An arginine on one of the target's strands marked this site, a positive charge beside a patch of leucine and isoleucine side chains, with polar and leucine-bearing loops nearby. The target was a DUF3313 domain-containing protein from Gammaproteobacteria, and the binder was a nanobody. All structures and binding effects here were computed, and none was checked by experiment.

Target sequence: MWKHRSIRRLFWRVCVLASLVLAGCSTTTSQSFNVVKDSAVEKSYIATDADFGKYRQLLSKDMGIHFPTNAPHSEEEILRIRQIFRTAFLAELDGYAIVTEPGPNTLAVEASLIDMRFGTSSDVPDLRGNLSQLAQPGQLLFLMELRDSETDRVLGRAADSSGDPPQFATPETNATDWEGVELAARRWAGLFRQFLDKNLNK

Starting nanobody, numbered sequentially rather than by an antibody scheme: QVQLVESGGGLVQAGDSLRLSCAASGRTDSLFLMGWFRQAPGKERERVASILLFNGRTDYADSVKGRFTISRDNAKRTLYLQMNTLKPEDTAVYYCAALSFSFEAYWGQGTQVTVSS

Backbone model:
């Protein structure tokens, strides 16, 4: 049975040949992505076999906002930031059909804002389950994924940390720079629109 | 999903060097942040080092700056922690951790590092 199947010998030969021919190829279910050159955002990736042509509408999910545990942000402040970003992103989607439910021709947009400016120190008590505290102090990140709304297959990713970060309320400042938040939201919404148009041929 | 497996721990003497490895498998394309944590007996888990995968920017806890170096080999999907000039205070279980674009967290099982005087 073992010798007749030759599965160990076949697997070894296939793995060796695949490694030599496909060097760096994943041996798992990982998807391959190309880095987009000349991207307006700091880094973007498109799946090597992405087909954006079949999508006719967008599902815009709520903005994910992630603050370190040592950054005091009220629920009201977080909701206001989410509304500012959602408003800016919807304004940039003029000309796209926006829907509220997944569908066969629907591209889901998921975005996250991560405030890493108040990253962890050894003094922060909750390190065990909050990986936002892996954050690098002095940086505000915008992350985005484009997914097929039914299969959850990722077609594109974008990450950006460039530009002047908005100043969220802190214990030291006790005041949010709402103009700065709005400017940041408009900047990233504009960069997102450029990313989307490039891939959807608009 | 993502699996993380640490290796390279062991017993060493103060002043020695050791390199930890973290092999990542599964949907590793989804990760944007990786790092190393450690937990000594009776202490809280603390961040040691982190790296942003999209631009390579690193950050270190003050206690390890200048002695430890985090790096990643994208082709091998492996995160490294080079630990030089080890001290007894570095004795801990070291954990690899990663964070995805959808903010899902992944942890390794840990590898023991013991530094004797």
């Amino acid at each position: 049975m073992w010798k007749h199947r030759s599965i160990r010998r076949l697997f070894w030969r296939v793995c060796v040949l695949a490694s030599l021919v496909l060097a760096g190829c994943s041996t798992t279910t990982s998807q391959s992505f190309n880095v987009v050159k000349d991207s307006a955002v700091e880094k973007s990736y498109i799946a090597t076999d992405a087909d954006f042509g079949k999508y006719r509408q967008l599902l815009s999910k709520d903005m994910g906002i992630h603050f370190p545990t040592n950054a005091p942000h009220s629920e009201e402040e977080i909701l206001r930031i989410r509304q500012i970003f959602r408003t800016a992103f919807l304004a940039e989607l003029d000309g796209y059909a926006i829907v509220t439910e997944p569908g066969p021709n629907t591209l889901a947009v998921e975005a996250s804002l991560i405030d890493m400016r108040f990253g962890t120190s050894s003094d922060v008590p909750d390190l065990r389950g909050n990986l936002s505290q892996l954050a690098q102090p002095g940086q505000l990140l915008f992350l985005m994924e484009l997914r097929d709304s039914e299969t959850d297959r990722v077609l594109g990713r974008a990450a950006d940390s460039s530009g002047d970060p908005p100043q969220f309320a802190t214990p030291e400042t006790n005041a949010t720079d709402w103009e700065g938040v709005e400017l940041a939201a408009r900047r990233w919404a504009g960069l997102f629109r450029q990313f989307l148009d490039k891939n959807l041929n608009k | 999903q993502v699996q993380l497996v640490e290796s390279g721990g062991g017993l060493v003497q103060a002043g020695d060097s050791l390199r930890l490895s973290c092999a990542a498998s599964g949907r590793t394309d989804s990760l944007f942040l990786m790092g190393w944590f450690r937990q000594a007996p009776g202490k809280e888990r603390e961040r040691v080092a982190s790296i942003l995968l999209f631009n390579g920017r690193t950050d270190y806890a003050d206690s390890v700056k200048g002695r430890f170096t985090i790096s990643r080999d994208n082709a091998k999907r492996t995160l490294y922690l080079q630990m030089n000039t080890l001290k007894p205070e570095d004795t801990a279980v070291y954990y690899c951790a990663a964070l995805s674009f959808s903010f899902e967290a992944y942890w390794g099982q840990g590898t023991q590092v013991t530094v004797s005087s």

In the starting model, the binder's Asp29 in CDR1 formed a salt bridge with that arginine, target Arg157. Binder Phe32, Phe54 and Phe101, one from each CDR, lay against the strands around target Leu141 and Leu143. CDR2 also reached the loop carrying target Gln136, while several framework and CDR residues covered target Leu131 and Leu134. Each mutant was made from the running best and compared with it.

Leu33→Val, in CDR1, was predicted to be very harmful. The leucine had rested on target Leu134, and with valine the nanobody could not be placed reliably. A shorter side chain, branched close to the backbone, may have filled this space poorly or altered the loop.

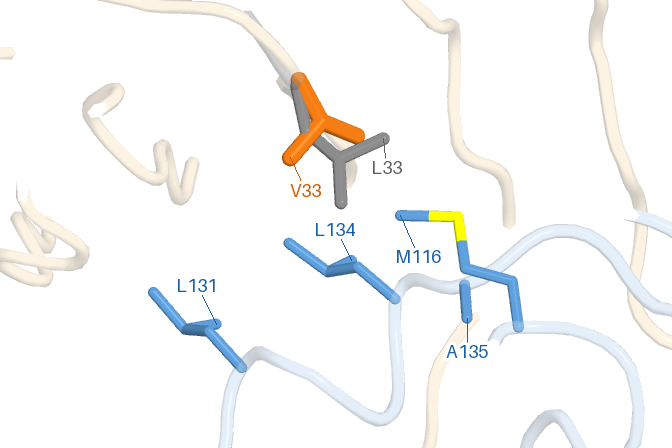
Leu33→Val near target Met116, Leu131 and Leu134, with the old side chain gray, the new one orange and target residues blue. In every panel, a dashed line is a polar contact in that particular model; only those that persist from model to model count as bonds in the text.

Thr28→Arg + Ser50→Gln + Ala98→Met + Ala105→Trp ranked far worse. Ser50 in CDR2 had hydrogen-bonded to the backbone of target Leu134. In CDR3, Ala105 had sat against target Leu131 and Ala98 had grazed it, while Thr28 in CDR1 had no regular partner. Every replacement was larger, so crowding could explain why no dependable complex emerged, though no single edit could be blamed.

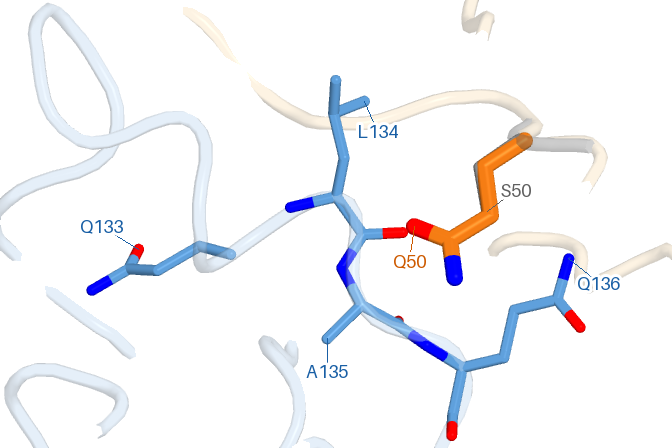
Ser50→Gln beside target Gln133, Leu134, Ala135 and Gln136.

Phe32→Trp + Ile51→Asn + Leu99→Ile + Phe101→Asp was computed to be strongly unfavorable, and its binding mode was left unresolved. Phe32 had covered target Ile114, Met116, Leu141 and Leu143, and Phe101 had lain across Leu143, Glu145 and Arg157. Leu99 had met target Leu131, whereas Ile51 was marginal. An aspartate at 101 would remove a ring and bring negative charge near target Glu145, one plausible cost among several.

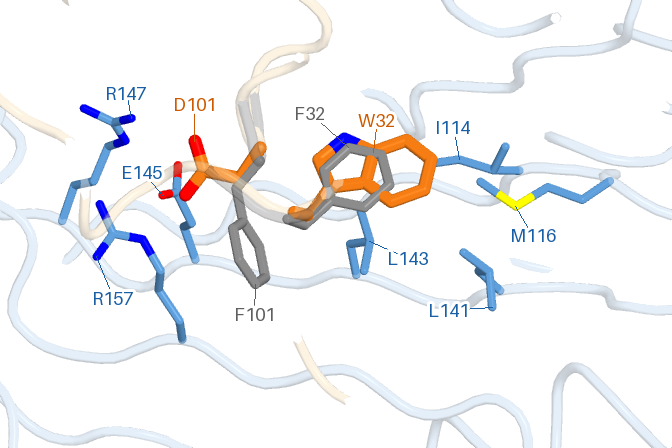
Phe101→Asp and Phe32→Trp among target Ile114, Leu141, Leu143, Glu145 and Arg157.

Gly26→Thr was predicted to weaken binding greatly. This CDR1 glycine had made no consistent contact, so the interface did not explain the loss of a credible pose. Glycine permits backbone angles that threonine resists, and the loop may have needed them.

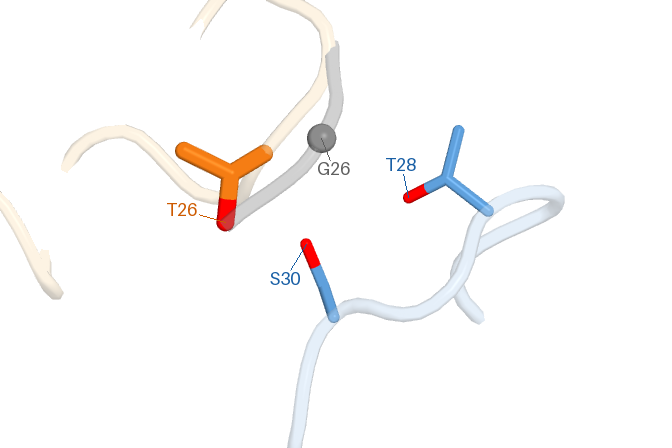
Gly26→Thr near target Thr28 and Ser30.

Phe103→Met, in CDR3, ranked better and became the running best. Methionine lay against target His66 and Ile114, just as the ring had, and its flexible nonpolar chain may have fitted them more easily. Elsewhere in the binder, Phe37 gained contact with target Gln133 and Ser50 a backbone hydrogen bond with Gln136. Binder Phe32 lost target Met116, and Arg57 lost its hydrogen bond to target Gln139.

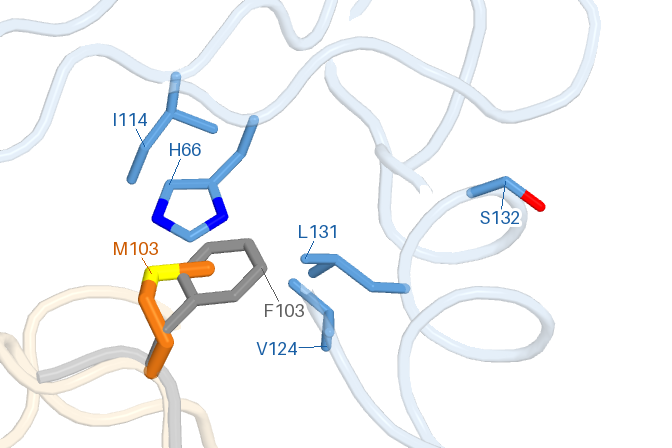
Phe103→Met with target His66, Ile114, Val124 and Leu131.

With Asp29→Glu + Phe54→Leu + Thr58→Phe + Phe101→Val, the prediction was severely harmful. Asp29 had paired with target Arg157 and hydrogen-bonded to Ser30 and the Gln31 backbone, a geometry that the longer glutamate might not reproduce. Phe54 had spanned target Glu42, Lys43, Leu141, Ala159 and Ser161, while Thr58 only brushed Gln136. Shrinking both Phe54 and Phe101 probably stripped cover from the strands, but the model was too uncertain to show this.

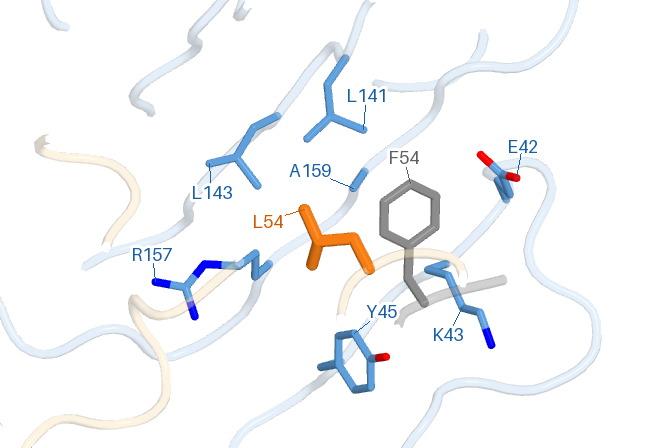
Phe54→Leu facing target Glu42, Lys43, Tyr45, Leu141 and Ala159.

Ile51→Ala, in CDR2, was predicted to be harmless, ranking about level, and was not kept. Both side chains hardly reached target Gln136. Binder Phe54 and Asn55 lost their contacts with target Ser161, which suggested that those mattered little.

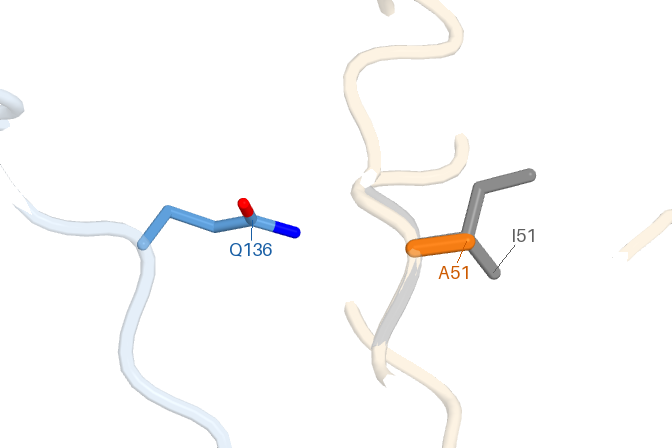
Ile51→Ala near target Gln136.

Leu33→Phe was computed to be favorable and joined Met103 in the running best. The contacts did not account for the gain. Leucine had touched target Leu134, whereas phenylalanine found no lasting partner. The pose shifted, with binder Phe37 leaving target Leu134 and Ser50 losing its hydrogen bonds to Gln136. Taken with the valine result, this suggested that bulk at 33 influenced how the nanobody sat.

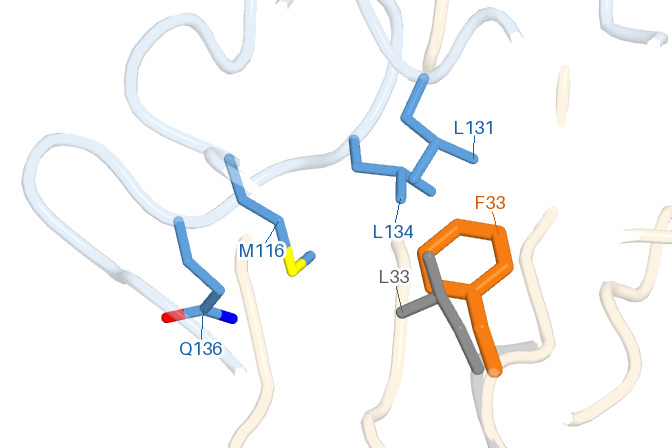
Leu33→Phe amid target Met116, Leu131, Leu134 and Gln136.

Asp29→Ser + Phe33→Val + Leu99→Asn + Met103→Arg was predicted to weaken binding sharply, and no trustworthy complex was found. Serine removed the charge that had paired with target Arg157, and arginine put a charge where methionine had met His66 and Ile114. Valine at 33 had already fared badly alone. Leu99 had no stable contact by this stage.

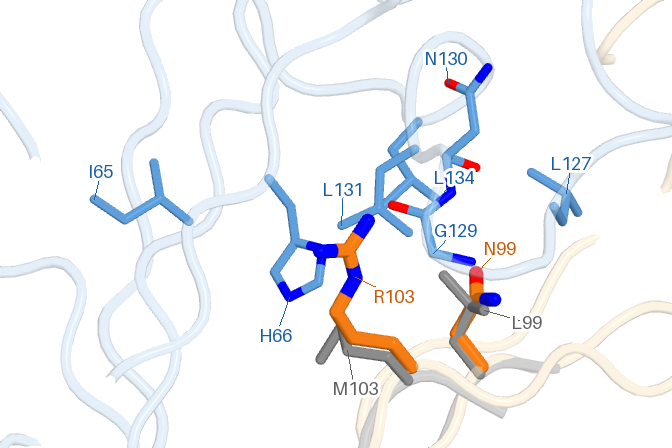
Met103→Arg and Leu99→Asn near target His66, Leu131 and Leu134.

For Phe32→Trp + Phe54→Ser + Arg57→Lys + Phe101→Leu, the ranking was much worse and the docking uncertain. The phenylalanines had together covered target Ile114, Leu141, Leu143 and Ala159, while Arg57 in CDR2 only skimmed Gln136 and Gln139. Enlarging one ring and removing the other two likely spoiled the fit to this nonpolar surface.

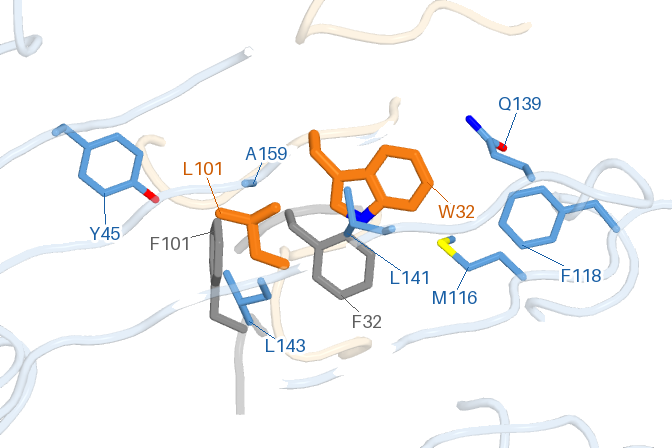
Phe101→Leu and Phe32→Trp around target Tyr45, Met116, Leu141, Leu143 and Ala159.

Asp29→Ser + Leu53→Ser + Leu99→Asn + Met103→Arg was computed to be highly unfavorable, with no settled pose. Leu53 in CDR2 had made only glancing contact with target Tyr45. Because Phe33 was retained, valine at 33 was not needed for such a drop. The lost salt bridge to target Arg157 and the charge beside Ile114 remained suspects that could not be separated.

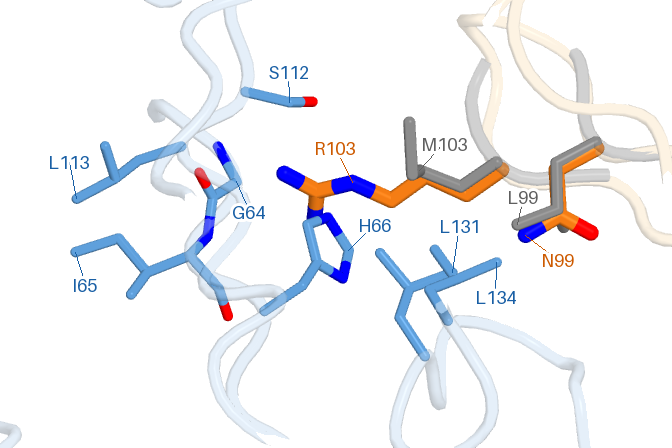
Met103→Arg and Leu99→Asn with target His66, Ser112, Leu131 and Leu134.

Phe33→Val + Arg57→Tyr + Leu99→Phe + Ser102→Leu ranked far below the running best. None of the replaced residues had held the target firmly, although Ser102 in CDR3 had brushed target Glu145 and Arg147. The old contacts thus said little about why the placement became unreliable. Valine at 33 may have been enough, and leucine was a poor chemical match for the charges around 102.

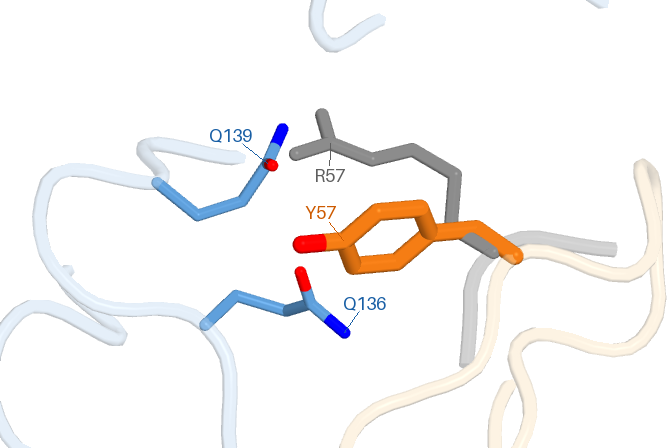
Arg57→Tyr beside target Gln136 and Gln139.

Met103→Asn was predicted to be very harmful. Methionine had packed against target His66 and Ile114, and the mutant yielded no convincing pose. Since phenylalanine had also served here, the position appeared to need a sizable nonpolar side chain, which a short amide could not supply.

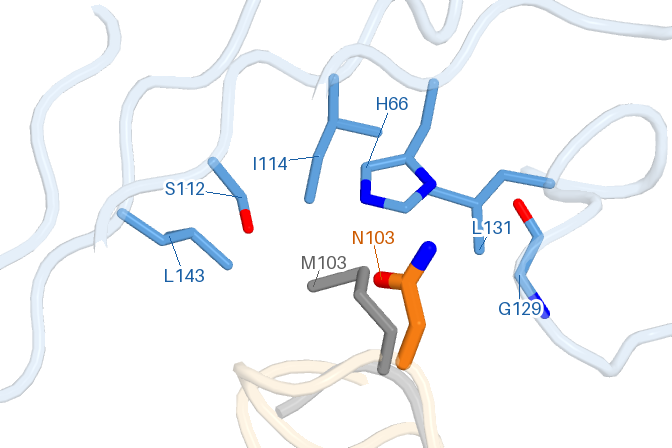
Met103→Asn near target His66, Ile114, Leu131 and Leu143.

Thr28→His + Phe33→Trp + Phe101→Trp + Ser102→Arg was predicted to strengthen binding, and all four edits entered the running best. His28 now touched target Ser30, and Trp33 reached Met116 and Leu134. Trp101 kept the old ring's contacts with target Leu143, Glu145, Arg157 and Ala159 and extended to Tyr45 and Ala158. Arg102 formed salt bridges with target Glu110 and Asp152 and lay along Arg147, although Arg147 and Lys61 brought like charges close. Binder Arg27 also gained a main-chain hydrogen bond with target Thr28, and Asp29 gained contacts with target Ser30 and Gln31. Broader packing and new charge pairing could both have contributed.

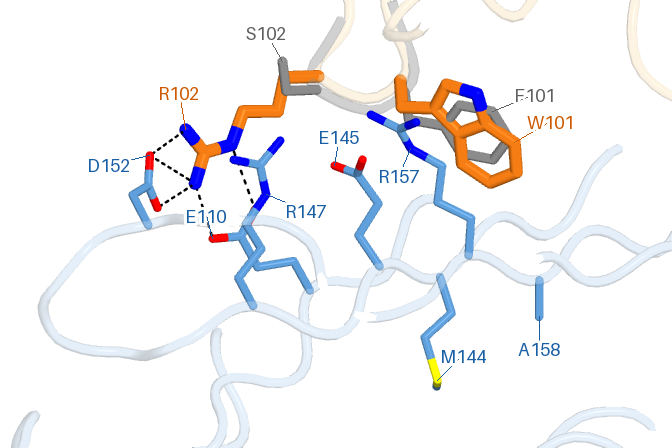
Phe101→Trp and Ser102→Arg with target Glu110, Glu145, Arg147, Asp152, Arg157 and Ala158.

Arg102→Asn ranked worse. Asparagine gave up the salt bridges to target Glu110 and Asp152 and only grazed Glu145 and Arg147, much as serine had. The main-chain bond from binder Arg27 to target Thr28 also disappeared. Arginine's pairing with the acids seemed to outweigh repulsion from its positive neighbors.

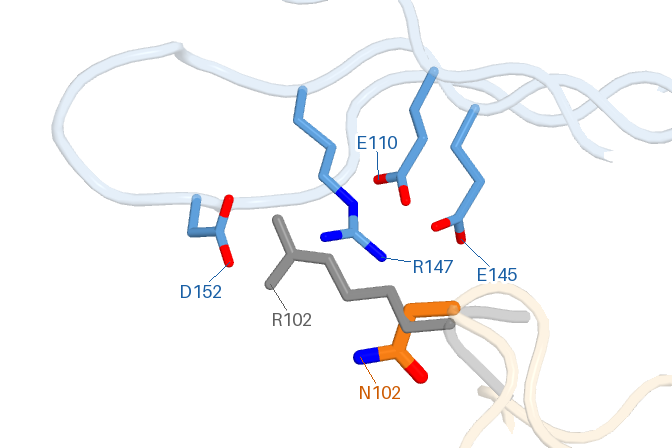
Arg102→Asn among target Glu110, Glu145, Arg147 and Asp152.

Ser50→Asp + Leu52→Met + Arg57→Lys + Asp59→Tyr, all in CDR2, was computed to be markedly unfavorable. The original residues had engaged target Gln136, Pro137, Gln139 and Leu141. The mutant docked differently, with Asp50 and Met52 at target Arg186, Tyr59 just reaching it, and Lys57 pairing with target Glu92 and Asp94. These new salt bridges apparently did not make up for leaving the original arrangement.

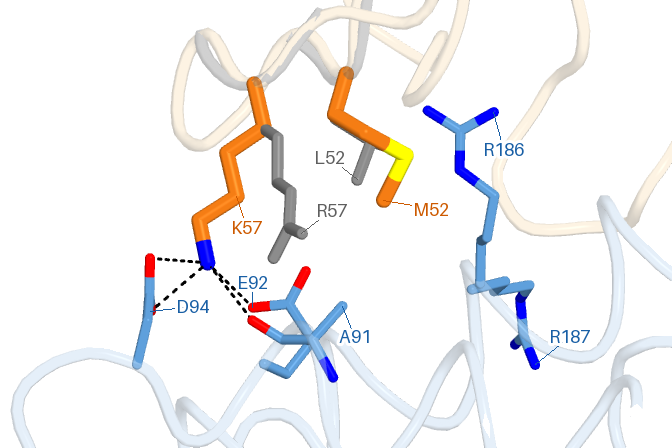
Arg57→Lys and Leu52→Met with target Ala91, Glu92, Asp94 and Arg186.

Arg102→Leu was predicted to weaken binding drastically, leaving no well-defined complex. Like asparagine, leucine could not form salt bridges with target Glu110 and Asp152. It also set a nonpolar group among charged side chains, which may explain why it fared worse than the polar replacement.

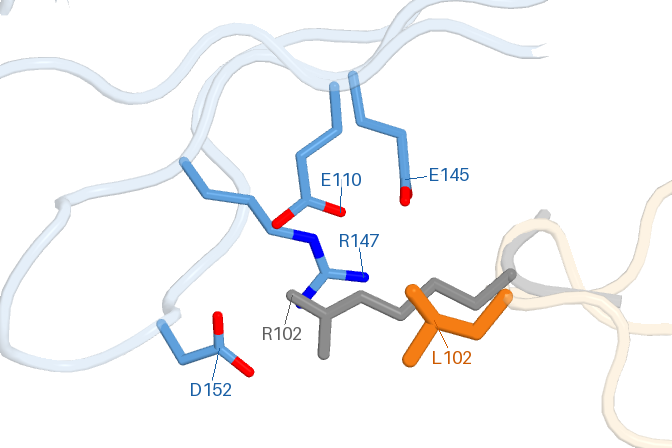
Arg102→Leu among target Glu110, Glu145, Arg147 and Asp152.

Arg57→Leu made essentially no difference to the ranking and was not carried forward. Arginine had hydrogen-bonded to the backbone of target Pro137 and rested on Gln139, while leucine made no persistent contact. The bond between binder Arg27 and target Thr28 vanished too. These interactions appeared dispensable, which also pointed to the lost salt bridges as the main cost of asparagine at 102.

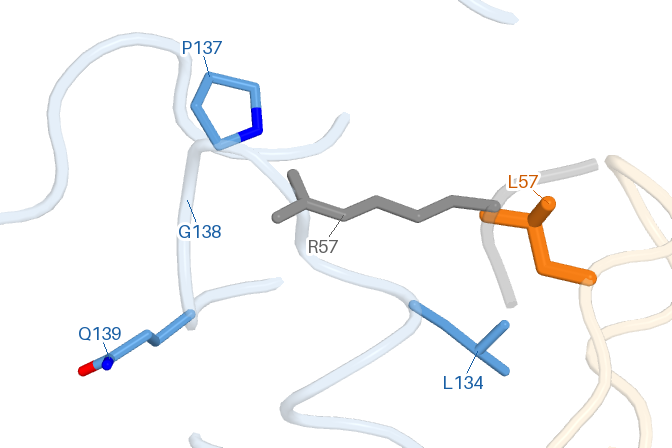
Arg57→Leu near target Leu134, Pro137, Gly138 and Gln139.

The best design overall carried Thr28→His + Leu33→Trp + Phe101→Trp + Ser102→Arg + Phe103→Met. It ranked far better than the start, and its interface was modeled with confidence.

Final sequence: QVQLVESGGGLVQAGDSLRLSCAASGRHDSLFWMGWFRQAPGKERERVASILLFNGRTDYADSVKGRFTISRDNAKRTLYLQMNTLKPEDTAVYYCAALSWRMEAYWGQGTQVTVSS

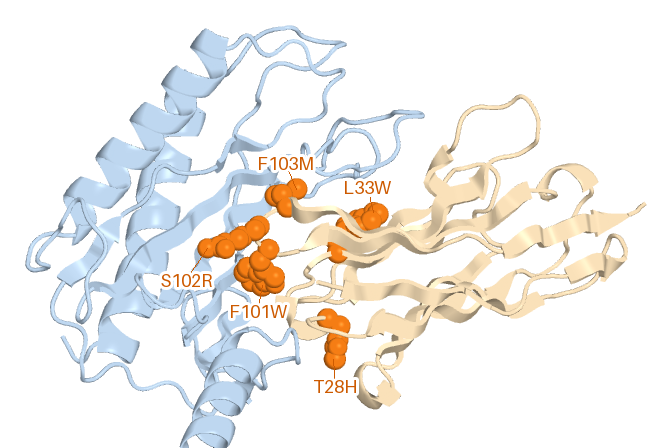
The final complex, with the target pale blue, the binder pale orange and the side chains that differ from the start as orange spheres.

The predictions favored a binder that covered the target's strands with aromatic rings and matched the charges at their edges. Binder Phe32, Phe54 and Trp101 carried the packing over target Ile114, Leu141, Leu143 and Ala159, while Asp29 paired with target Arg157 and CDR2 held the Gln136 loop. Those residues were only edited in combinations, so their individual worth remained an inference.

Single edits gave firmer guidance. Binder position 103 favored a flexible nonpolar chain against target His66 and Ile114, and 102 favored an arginine reaching target Glu110 and Asp152. Position 33 favored a large aromatic residue near target Met116 and Leu134, and 26 favored glycine over threonine. Positions 51 and 57 each tolerated a substitution. The predictions argued against valine at 33, a short polar residue at 103 and leucine at 102, and less directly against shrinking the rings at 54 and 101, removing the acid at 29 or remaking much of CDR2 at once.